# An antibody Fv at the C1q domain of mouse multimerin-2

The target, the C1q domain of mouse multimerin-2: ETGSPVAFYAGSSEGATALQMVKFNTTSINVGSSYFPEHGYFRAPKRGVYLFAVSITFGPGPGMGQLVFEGHHRVPVYSTEQRGGSTATTFAMVELQKGERAWFELIQGSATKGSQPGTAFGGFLMFKT

The starting Fv: VH: QVQLQESGPGLVKPSETLSLTCTVSGFSDDPHFLHWVRQAPGKGLEWLGVIGTFGYTVYNTPFTSRLTISVDTSKNQFSLKLSSVTAADTAVYYCARRDNSYFLHWGQGTLVTVSS VL: EIVLTQSPDFQSVTPKEKVTITCRASQSVYSALHWYQQKPDQSPKLLIKHASKLLSGIPSRFSGSGSGTDFTLTINSLEAEDAATYYCQQVVSSQWTFGQGTKLEIK

Modelled complex:
Amino acid sequence: ETGSPVAFYAGSSEGATALQMVKFNTTSINVGSSYFPEHGYFRAPKRGVYLFAVSITFGPGPGMGQLVFEGHHRVPVYSTEQRGGSTATTFAMVELQKGERAWFELIQGSATKGSQPGTAFGGFLMFKT
Amino acid sequence: QVQLQESGPGLVKPSETLSLTCTVSGFSDDPHFLHWVRQAPGKGLEWLGVIGTFGYTVYNTPFTSRLTISVDTSKNQFSLKLSSVTAADTAVYYCARRDNSYFLHWGQGTLVTVSS
Amino acid sequence: EIVLTQSPDFQSVTPKEKVTITCRASQSVYSALHWYQQKPDQSPKLLIKHASKLLSGIPSRFSGSGSGTDFTLTINSLEAEDAATYYCQQVVSSQWTFGQGTKLEIK
């Protein structure tokens, strides 16, 4: 039994533009060392149900991005704010197999960098299955 | 370091389908976007479309009826198919990859000529 | 579709001169505008991201400015090696577009 906790939380030092995987590289929590800041993804160390959340501070104009989970559907987040500086958040509960990954892609608009919190990505293992 | 190589027939007849492959070598399993861009001789760059991890695609609007971009992850290969070609589709075709950074890694390009 | 119109299409230039290339967008692209250099028989090379951020390794004689719809690439003291075609690109939408290009040749 490996009851060790798994959790991460990271901001982005560079932000992103359209059609870009967002690199959340300013890690403030990485318990269990399952988030990879130089790659910008989380890799599940064990099979279980995880909670993930992303908060994006969008630049001006329409914005859209997606949480992406290997083997599952994408979970979108949107903004229609024209002036920028609006923050949108979404979350998902997802069962992942060991080794499956989670990351965020920006599809339209821009994401501003975060100084924590701000543009941020996080999650934790709720329970093993 | 990631390297990209376009390949396919250099000559395609009008009304047929142009088919190209982009082979990605070098180690990286990072999520990414793979773009196709073309350049007619003596002309500018024209973005055709993109495919992301697990097959998410966006096409340049004028090409939506003729263009298919796909991926075969078992072969680490990306494909472009452009149907019903004419002489206007003669161009150097580039694949370009953008993963967890702003930088695109470009292939060397391959010339495709549409001629009878 | 966001159309990017560059000016001039072509310019014959003298070394050491200051060169200015413009890019006008048909609607606001905010600051999500990149500049590329392409030399003959080569793939394009990114020079400037986000309208004004010079990439590492690019000579400091290159600079970019602008936001919204009007953007400028400047070469402050042209070198012979700068003879190339330059393109702007918007990255605000999921429909990427490039300008038509500006070709610089040495007199």

All structures and changes in binding described here are computed, not measured in the lab. Antibody residues carry the label HC (heavy chain) or LC (light chain), and unlabelled residues belong to the target. Numbering runs sequentially along each chain and follows no antibody scheme.

The site is a patch of strands and adjoining loops. In the starting complex, target L19 is surrounded by HC F33, HC H35, HC V50 and LC W96. CDR-H1 also covers M21, Y41 and W103 and reaches two arginines, R43 and R101. CDR-H2 lies near R74, W103 and I107, CDR-H3 meets Q20, and the light chain touches the loops bearing T17, P60 and G109.

Each mutant is made from the best design so far, called the reference, and is compared with it. The starting Fv is the first reference.

## Around L19 and Q20

HC H35W/Y56W enlarges two rings: the CDR-H1 histidine beside L19, and the CDR-H2 tyrosine lying against R74 and I107. The mutant ranks worse. Both tryptophans keep those partners, and HC W56 adds a hydrogen bond to E105, but HC F33 loses I107 and HC R98 loses Q20. The added bulk may displace neighbours, though neither mutation can be blamed alone.

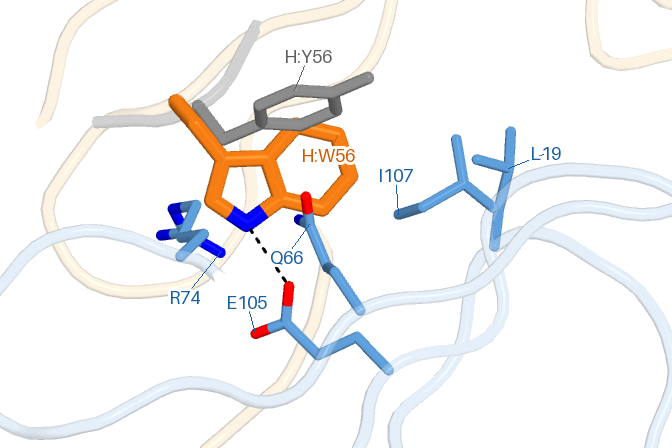
HC Y56W with target R74, E105 and I107, showing the old side chain in gray, the new one in orange and target residues in blue. Here and below, any dashes link polar atoms that lie close in one sampled model; the description keeps to bonds found in a majority of the models.

HC Y102L replaces a CDR-H3 tyrosine that touches E14 and Q20 and hydrogen-bonds to the G15 backbone. Predicted binding is about the same, and the reference stays. Leucine retains only the Q20 contact, which suggests that the reach to E14 and G15 contributes little.

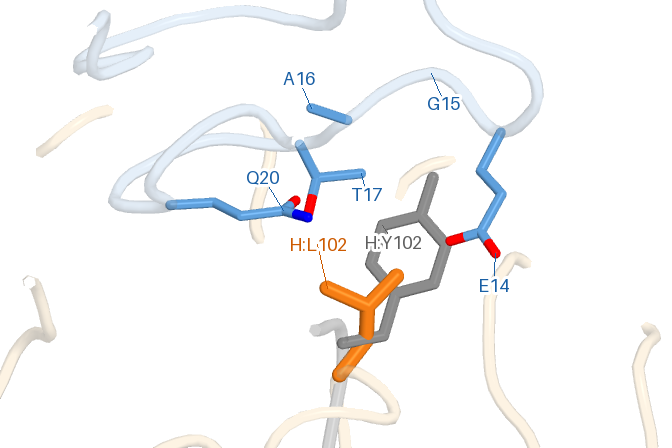
HC Y102L beside target E14, G15 and Q20.

HC D99L/LC W96I changes a CDR-H3 aspartate that grazes M21 and the CDR-L3 tryptophan resting on L19. By the model, this mutant is far less likely to bind. It cannot be placed on the target with confidence, so there are no new contacts to interpret, and the share of each mutation is unknown.

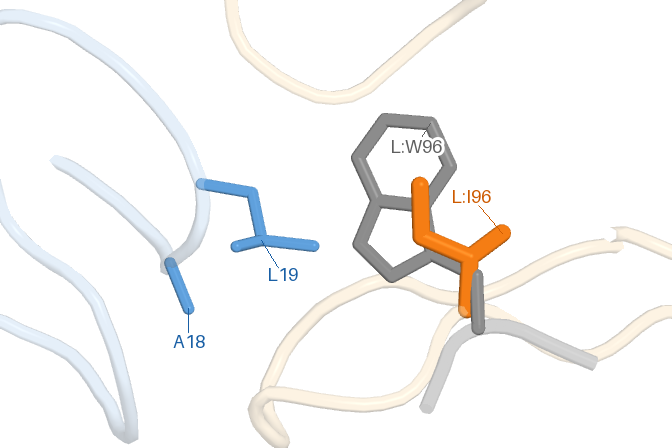
LC W96I with target A18 and L19.

In HC F33L/LC V91Q, the phenylalanine being replaced spans L19, Q20, E105 and I107, while the CDR-L3 valine touches T17 and pairs its backbone with that of A18. The result is a far poorer predicted binder. No reliable arrangement of the complex emerges. Losing a broad central ring is a plausible cause, but the longer, polar glutamine could also contribute.

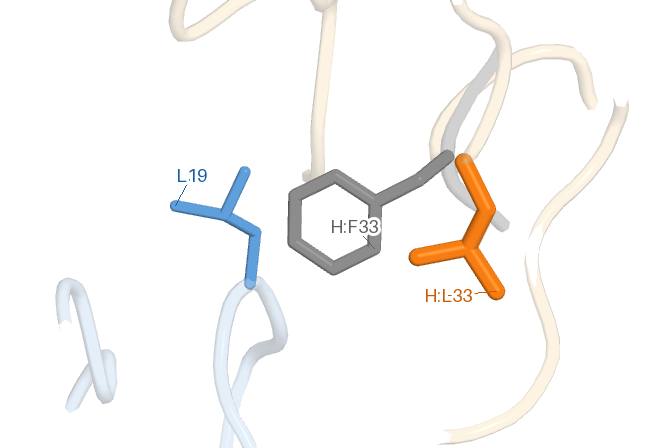
HC F33L near target L19, with the old binder laid onto the new pose.

LC W96L alters only the tryptophan against L19. It is predicted to destabilize the complex. Leucine makes no lasting contact with the target, although HC V58 and HC R98 now touch L19. The position probably needs the reach and broad face of the indole, which a smaller hydrophobic group cannot supply.

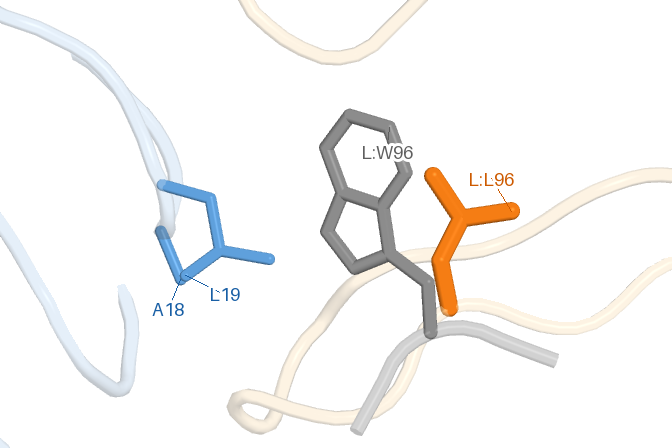
LC W96L with target A18 and L19.

## The light-chain edge at P60 and G109

LC Y30F removes the hydroxyl from a CDR-L1 tyrosine lying over P60 and G61. The mutation is expected to hurt. The ring keeps P60 but leaves G61, and several heavy-chain contacts lapse, including that of HC H35 with L19. The hydroxyl has no hydrogen bond to the target in the reference, so its influence may be indirect.

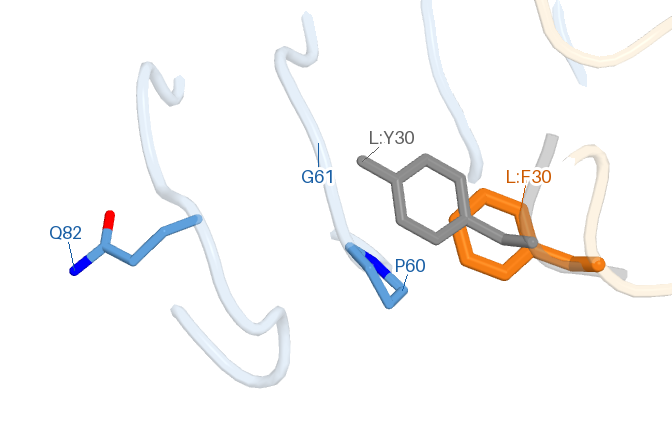
LC Y30F next to target P60, G61 and Q82.

LC V92Y puts a ring on a CDR-L3 residue whose only link to the target is a backbone hydrogen bond with G109. The ranking hardly moves, and the mutation is not kept. Tyrosine preserves that bond, lies against G109 and S110, and hydrogen-bonds to the P60 backbone. Heavy-chain packing is lost at H39, Y41 and W103, perhaps cancelling the gain.

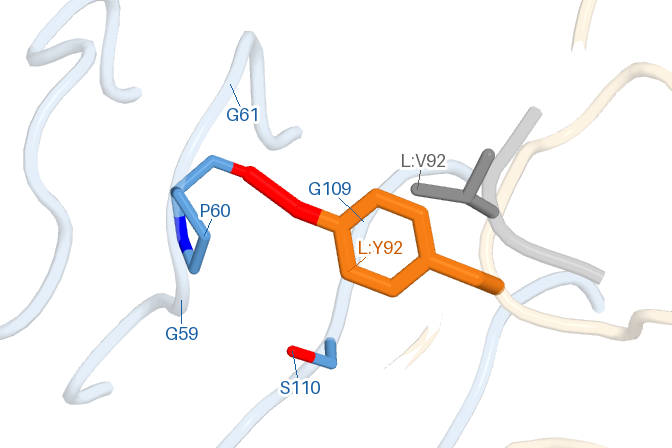
LC V92Y among target P60, G109 and S110.

## CDR-H1 and CDR-H3

HC D29Q/D99L removes two negative charges. The first aspartate forms salt bridges with R43 and R101, and the second only brushes M21. This mutant is a poorer predicted binder. HC Q29 keeps a backbone hydrogen bond to R101 but neither salt bridge, and HC L99 finds no steady partner. Lost charge pairing is a likely cause, although the two mutations are not separated here.

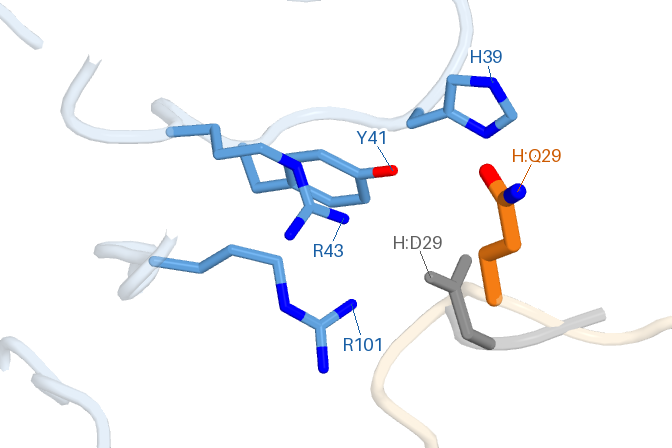
HC D29Q with target H39, Y41, R43 and R101.

HC R98T shortens a CDR-H3 arginine that lies against Q20 and hydrogen-bonds to it and to the L19 backbone. The mutant ranks slightly better and becomes the reference. Threonine itself scarcely reaches L19, but HC D99 gains a salt bridge with K23, HC S101 hydrogen-bonds to T17, and LC A32 touches T17. Removing the long cation may let the loop settle differently, at the price of a few other contacts.

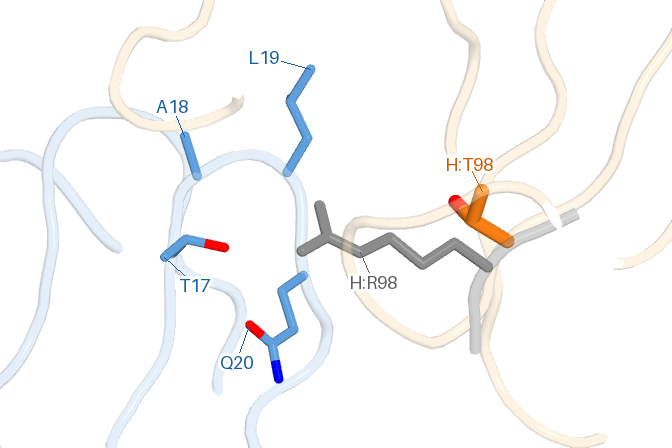
HC R98T beside target T17, A18, L19 and Q20.

HC P31M replaces the CDR-H1 proline nestled among M21, Y41 and W103. Binding is less likely, by the model. Methionine holds none of these contacts, and HC D30 moves from H39 to pair with R101, close to the like charge of E70. Proline probably serves both as a compact hydrophobic group and as a brace for the loop.

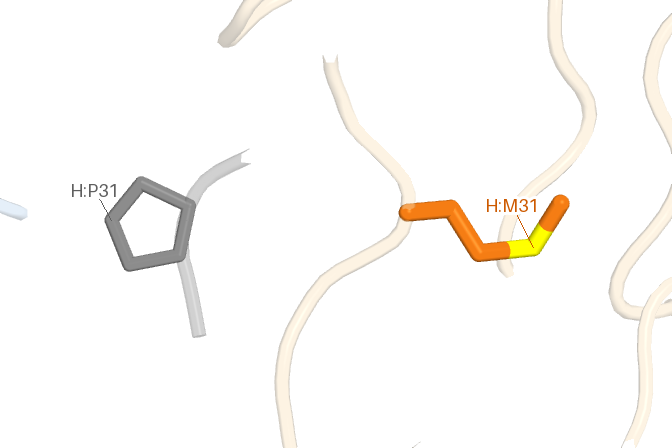
HC P31M, with the old binder laid onto the new pose.

HC D30T/D99W exchanges one aspartate hydrogen-bonded to H39 and another now paired with K23. It ranks far worse. Threonine bonds to R101, and tryptophan spreads over M21, H39, G40 and Y41, but the pose shifts and HC P31 loses M21 and Y41. The indole may compete for the proline's surface, and the K23 salt bridge is gone too. Either mutation could contribute to the loss.

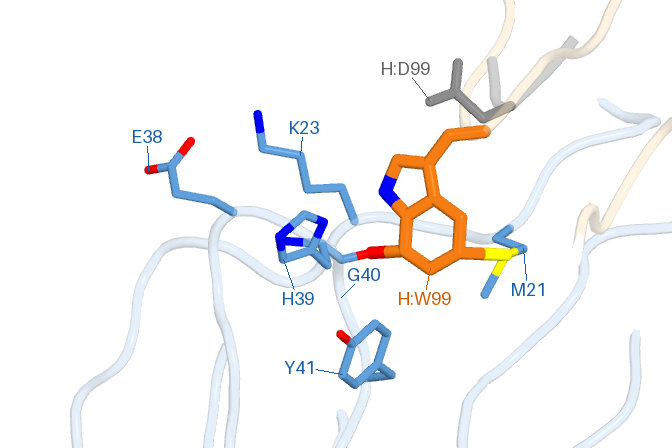
HC D99W with target M21, K23, H39 and Y41.

## CDR-L3 beside Q108 and G109

LC V92L lengthens the valine whose backbone pairs with G109. It is predicted to stabilize the complex, and joins HC R98T in the reference. Leucine keeps the backbone bond and adds packing against G109, while LC S94 gains contact with I107. Tyrosine also reached G109 in an earlier reference, so leucine's advantage may lie in fitting there without disturbing the heavy chain.

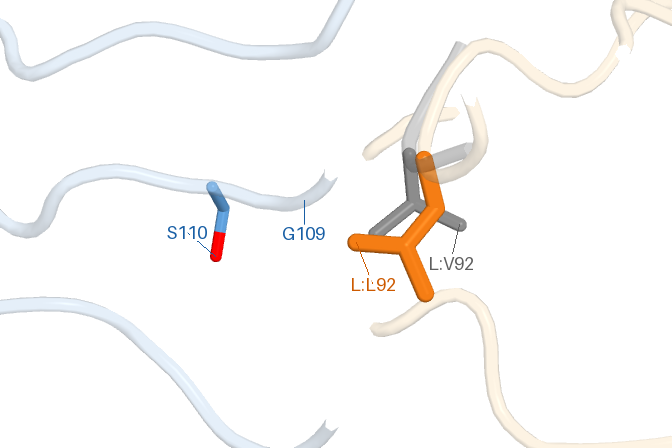
LC V92L beside target G109 and S110.

LC S93I changes the adjacent serine, which only skims A18 and Q108. The mutant ranks worse. Isoleucine engages them no more closely, while LC V91 loses its backbone pairing with A18 and HC D99 loses its own with M21. A branched side chain here seems to disturb the fit without adding useful packing.

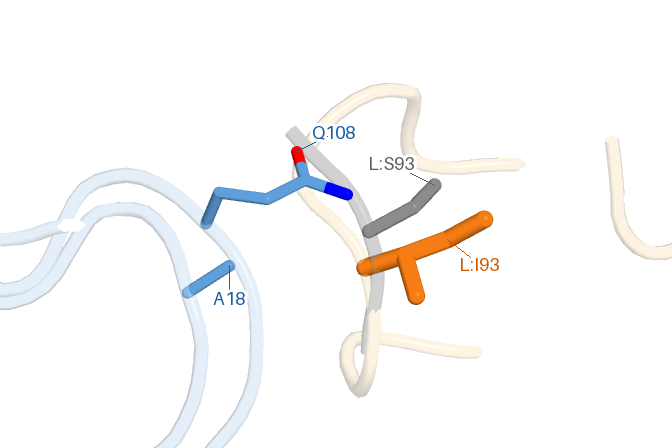
LC S93I with target A18 and Q108.

## The heavy chain from R74 and I107 to T17

HC F33T places a small polar residue where the ring covers L19, Q20, E105 and I107. This is expected to hurt binding. Threonine retains only a glancing contact with L19. Because the mutation comes alone, it supports the inference that a broad ring is needed to bridge these strands.

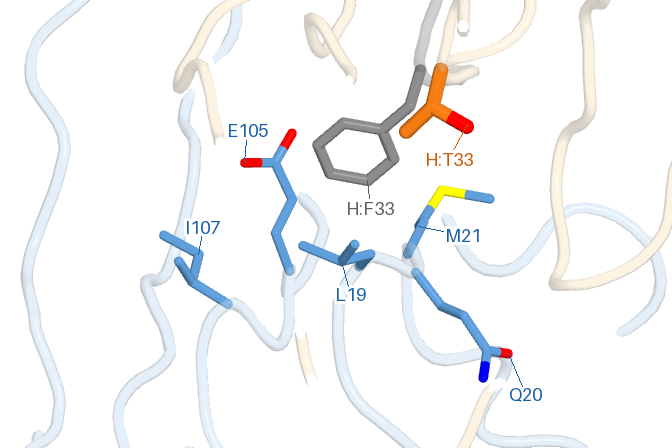
HC F33T with target L19, Q20, E105 and I107.

HC G55Y adds a side chain to a CDR-H2 glycine that has no persistent target contact. The mutant is a far poorer predicted binder. Tyrosine finds no partner either, and on each side of it HC F54 loses W103 and HC Y56 loses R74. Glycine probably allows a loop shape that a bulky residue cannot adopt.

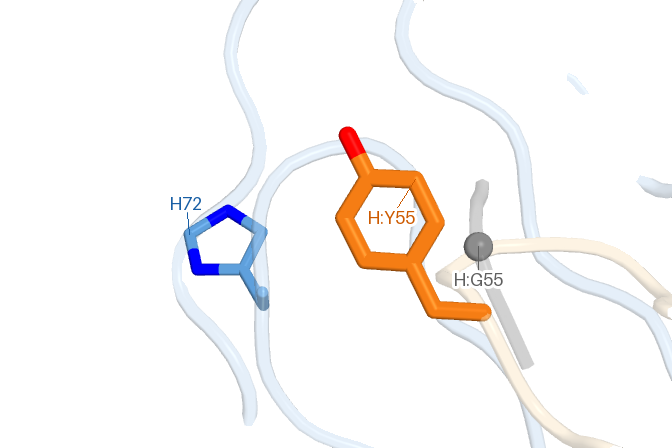
HC G55Y near target H72.

HC S101T adds a methyl group to a CDR-H3 serine that hydrogen-bonds to the T17 and A18 backbones and the T17 and Q20 side chains. Predicted binding is essentially unchanged, so serine stays. Threonine gives up those bonds and simply leans on Q20. New packing elsewhere may compensate, but the contacts do not clearly explain the tolerance.

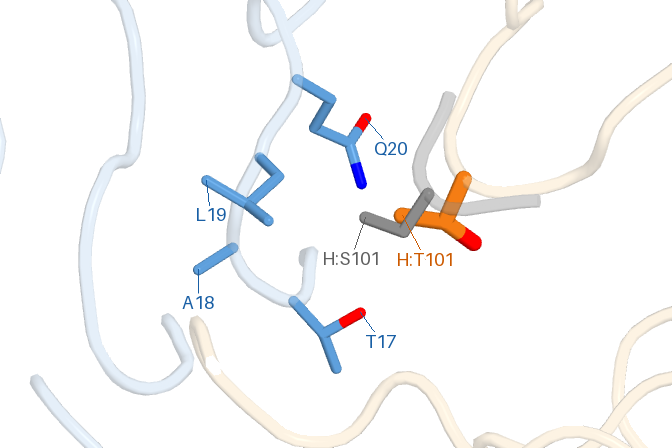
HC S101T beside target T17, A18 and Q20.

HC Y56Q/S101Q changes that same serine together with the tyrosine now lying against Q66, R74 and I107. The pair is predicted to destabilize the complex greatly. HC Q101 keeps most of the serine's hydrogen bonds, whereas HC Q56 touches only I107. CDR-H1 also loses packing, and HC D29 approaches the like-charged E70. The disturbance appears widespread and cannot be assigned to one mutation.

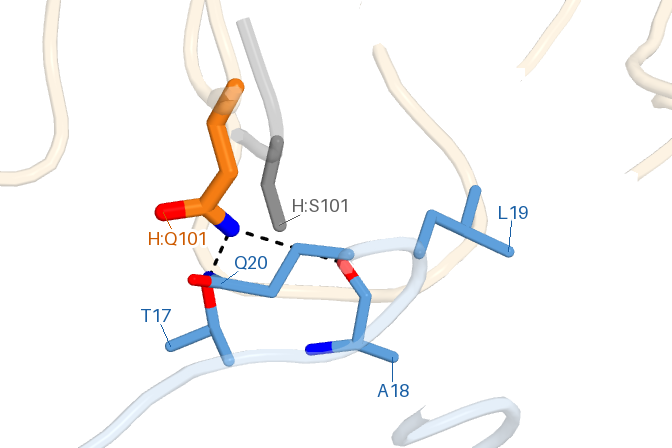
HC S101Q beside target T17, A18 and Q20.

HC F54S/Y56T replaces two CDR-H2 rings, the phenylalanine against E70 and W103 and the tyrosine against Q66, R74 and I107. This mutant is a better predicted binder, and both mutations enter the reference. Serine touches V68 and hydrogen-bonds to E105, while threonine bonds to Q66 and R74. Short hydroxyl side chains seem to suit this largely polar patch, though the credit belongs to the pair.

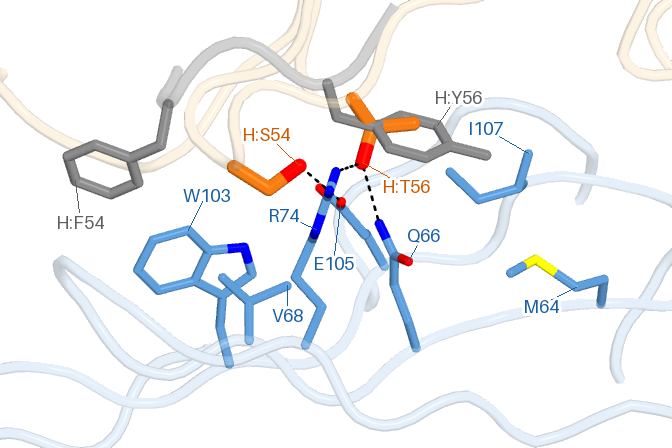
HC F54S/Y56T with target Q66, V68, R74, W103 and E105.

HC T56F/S101G removes two hydroxyls, that of the threonine bonded to Q66 and R74 and that of the serine bonded to T17, A18 and Q20. The mutant ranks about level with the reference and is not kept. Phenylalanine covers Q66, R74 and I107, glycine hardly meets L19 and Q20, and HC D99 loses its links to M21 and K23. Ring packing may offset the missing polar contacts.

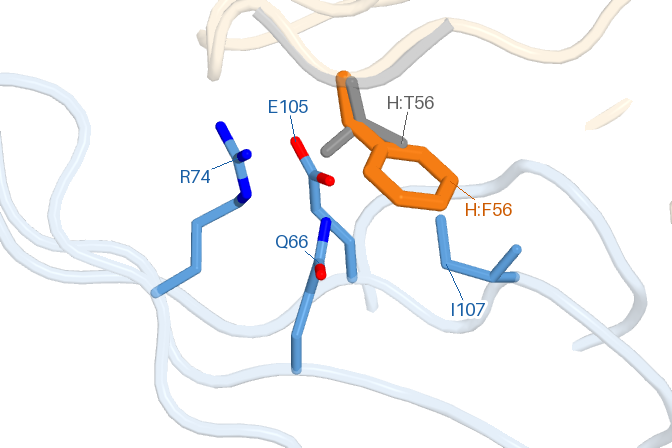
HC T56F with target Q66, R74, E105 and I107.

## The interface as a whole

The best design carries HC F54S/Y56T/R98T and LC V92L. It ranks far better than the starting Fv, and its interface is predicted with confidence.

Its sequence: VH: QVQLQESGPGLVKPSETLSLTCTVSGFSDDPHFLHWVRQAPGKGLEWLGVIGTSGTTVYNTPFTSRLTISVDTSKNQFSLKLSSVTAADTAVYYCARTDNSYFLHWGQGTLVTVSS VL: EIVLTQSPDFQSVTPKEKVTITCRASQSVYSALHWYQQKPDQSPKLLIKHASKLLSGIPSRFSGSGSGTDFTLTINSLEAEDAATYYCQQVLSSQWTFGQGTKLEIK

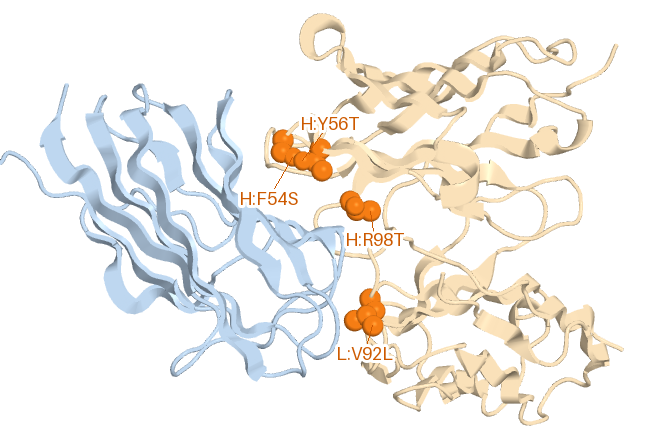
The whole final complex, with the target in pale blue, the binder in pale orange and the side chains that differ from the start as orange spheres.

The predictions favor an aromatic core around L19, supplied by HC F33 and LC W96, and a compact proline at HC 31 against M21, Y41 and W103. They also favor tyrosine at LC 30 beside P60. Acidic residues appear suited to HC 29, HC 30 and HC 99, opposite R101, H39 and K23, although these positions are only tested in double mutants.

Around that core, the preference is mostly for modest side chains. Serine at HC 54 with threonine at HC 56 matches E105, Q66 and R74, though phenylalanine at HC 56 is tolerated alongside HC S101G. Threonine is slightly preferred to arginine at HC 98, and leucine at LC 92 fits against G109. HC 101 and HC 102 accept some change despite their hydrogen bonds.

The predictions argue against shrinking the core rings, stripping away the acidic residues, or adding bulk at HC G55 and LC S93, which seem to matter for loop shape although they make little or no contact. On this target, a larger side chain is favored only where it leaves the rest of the interface largely in place.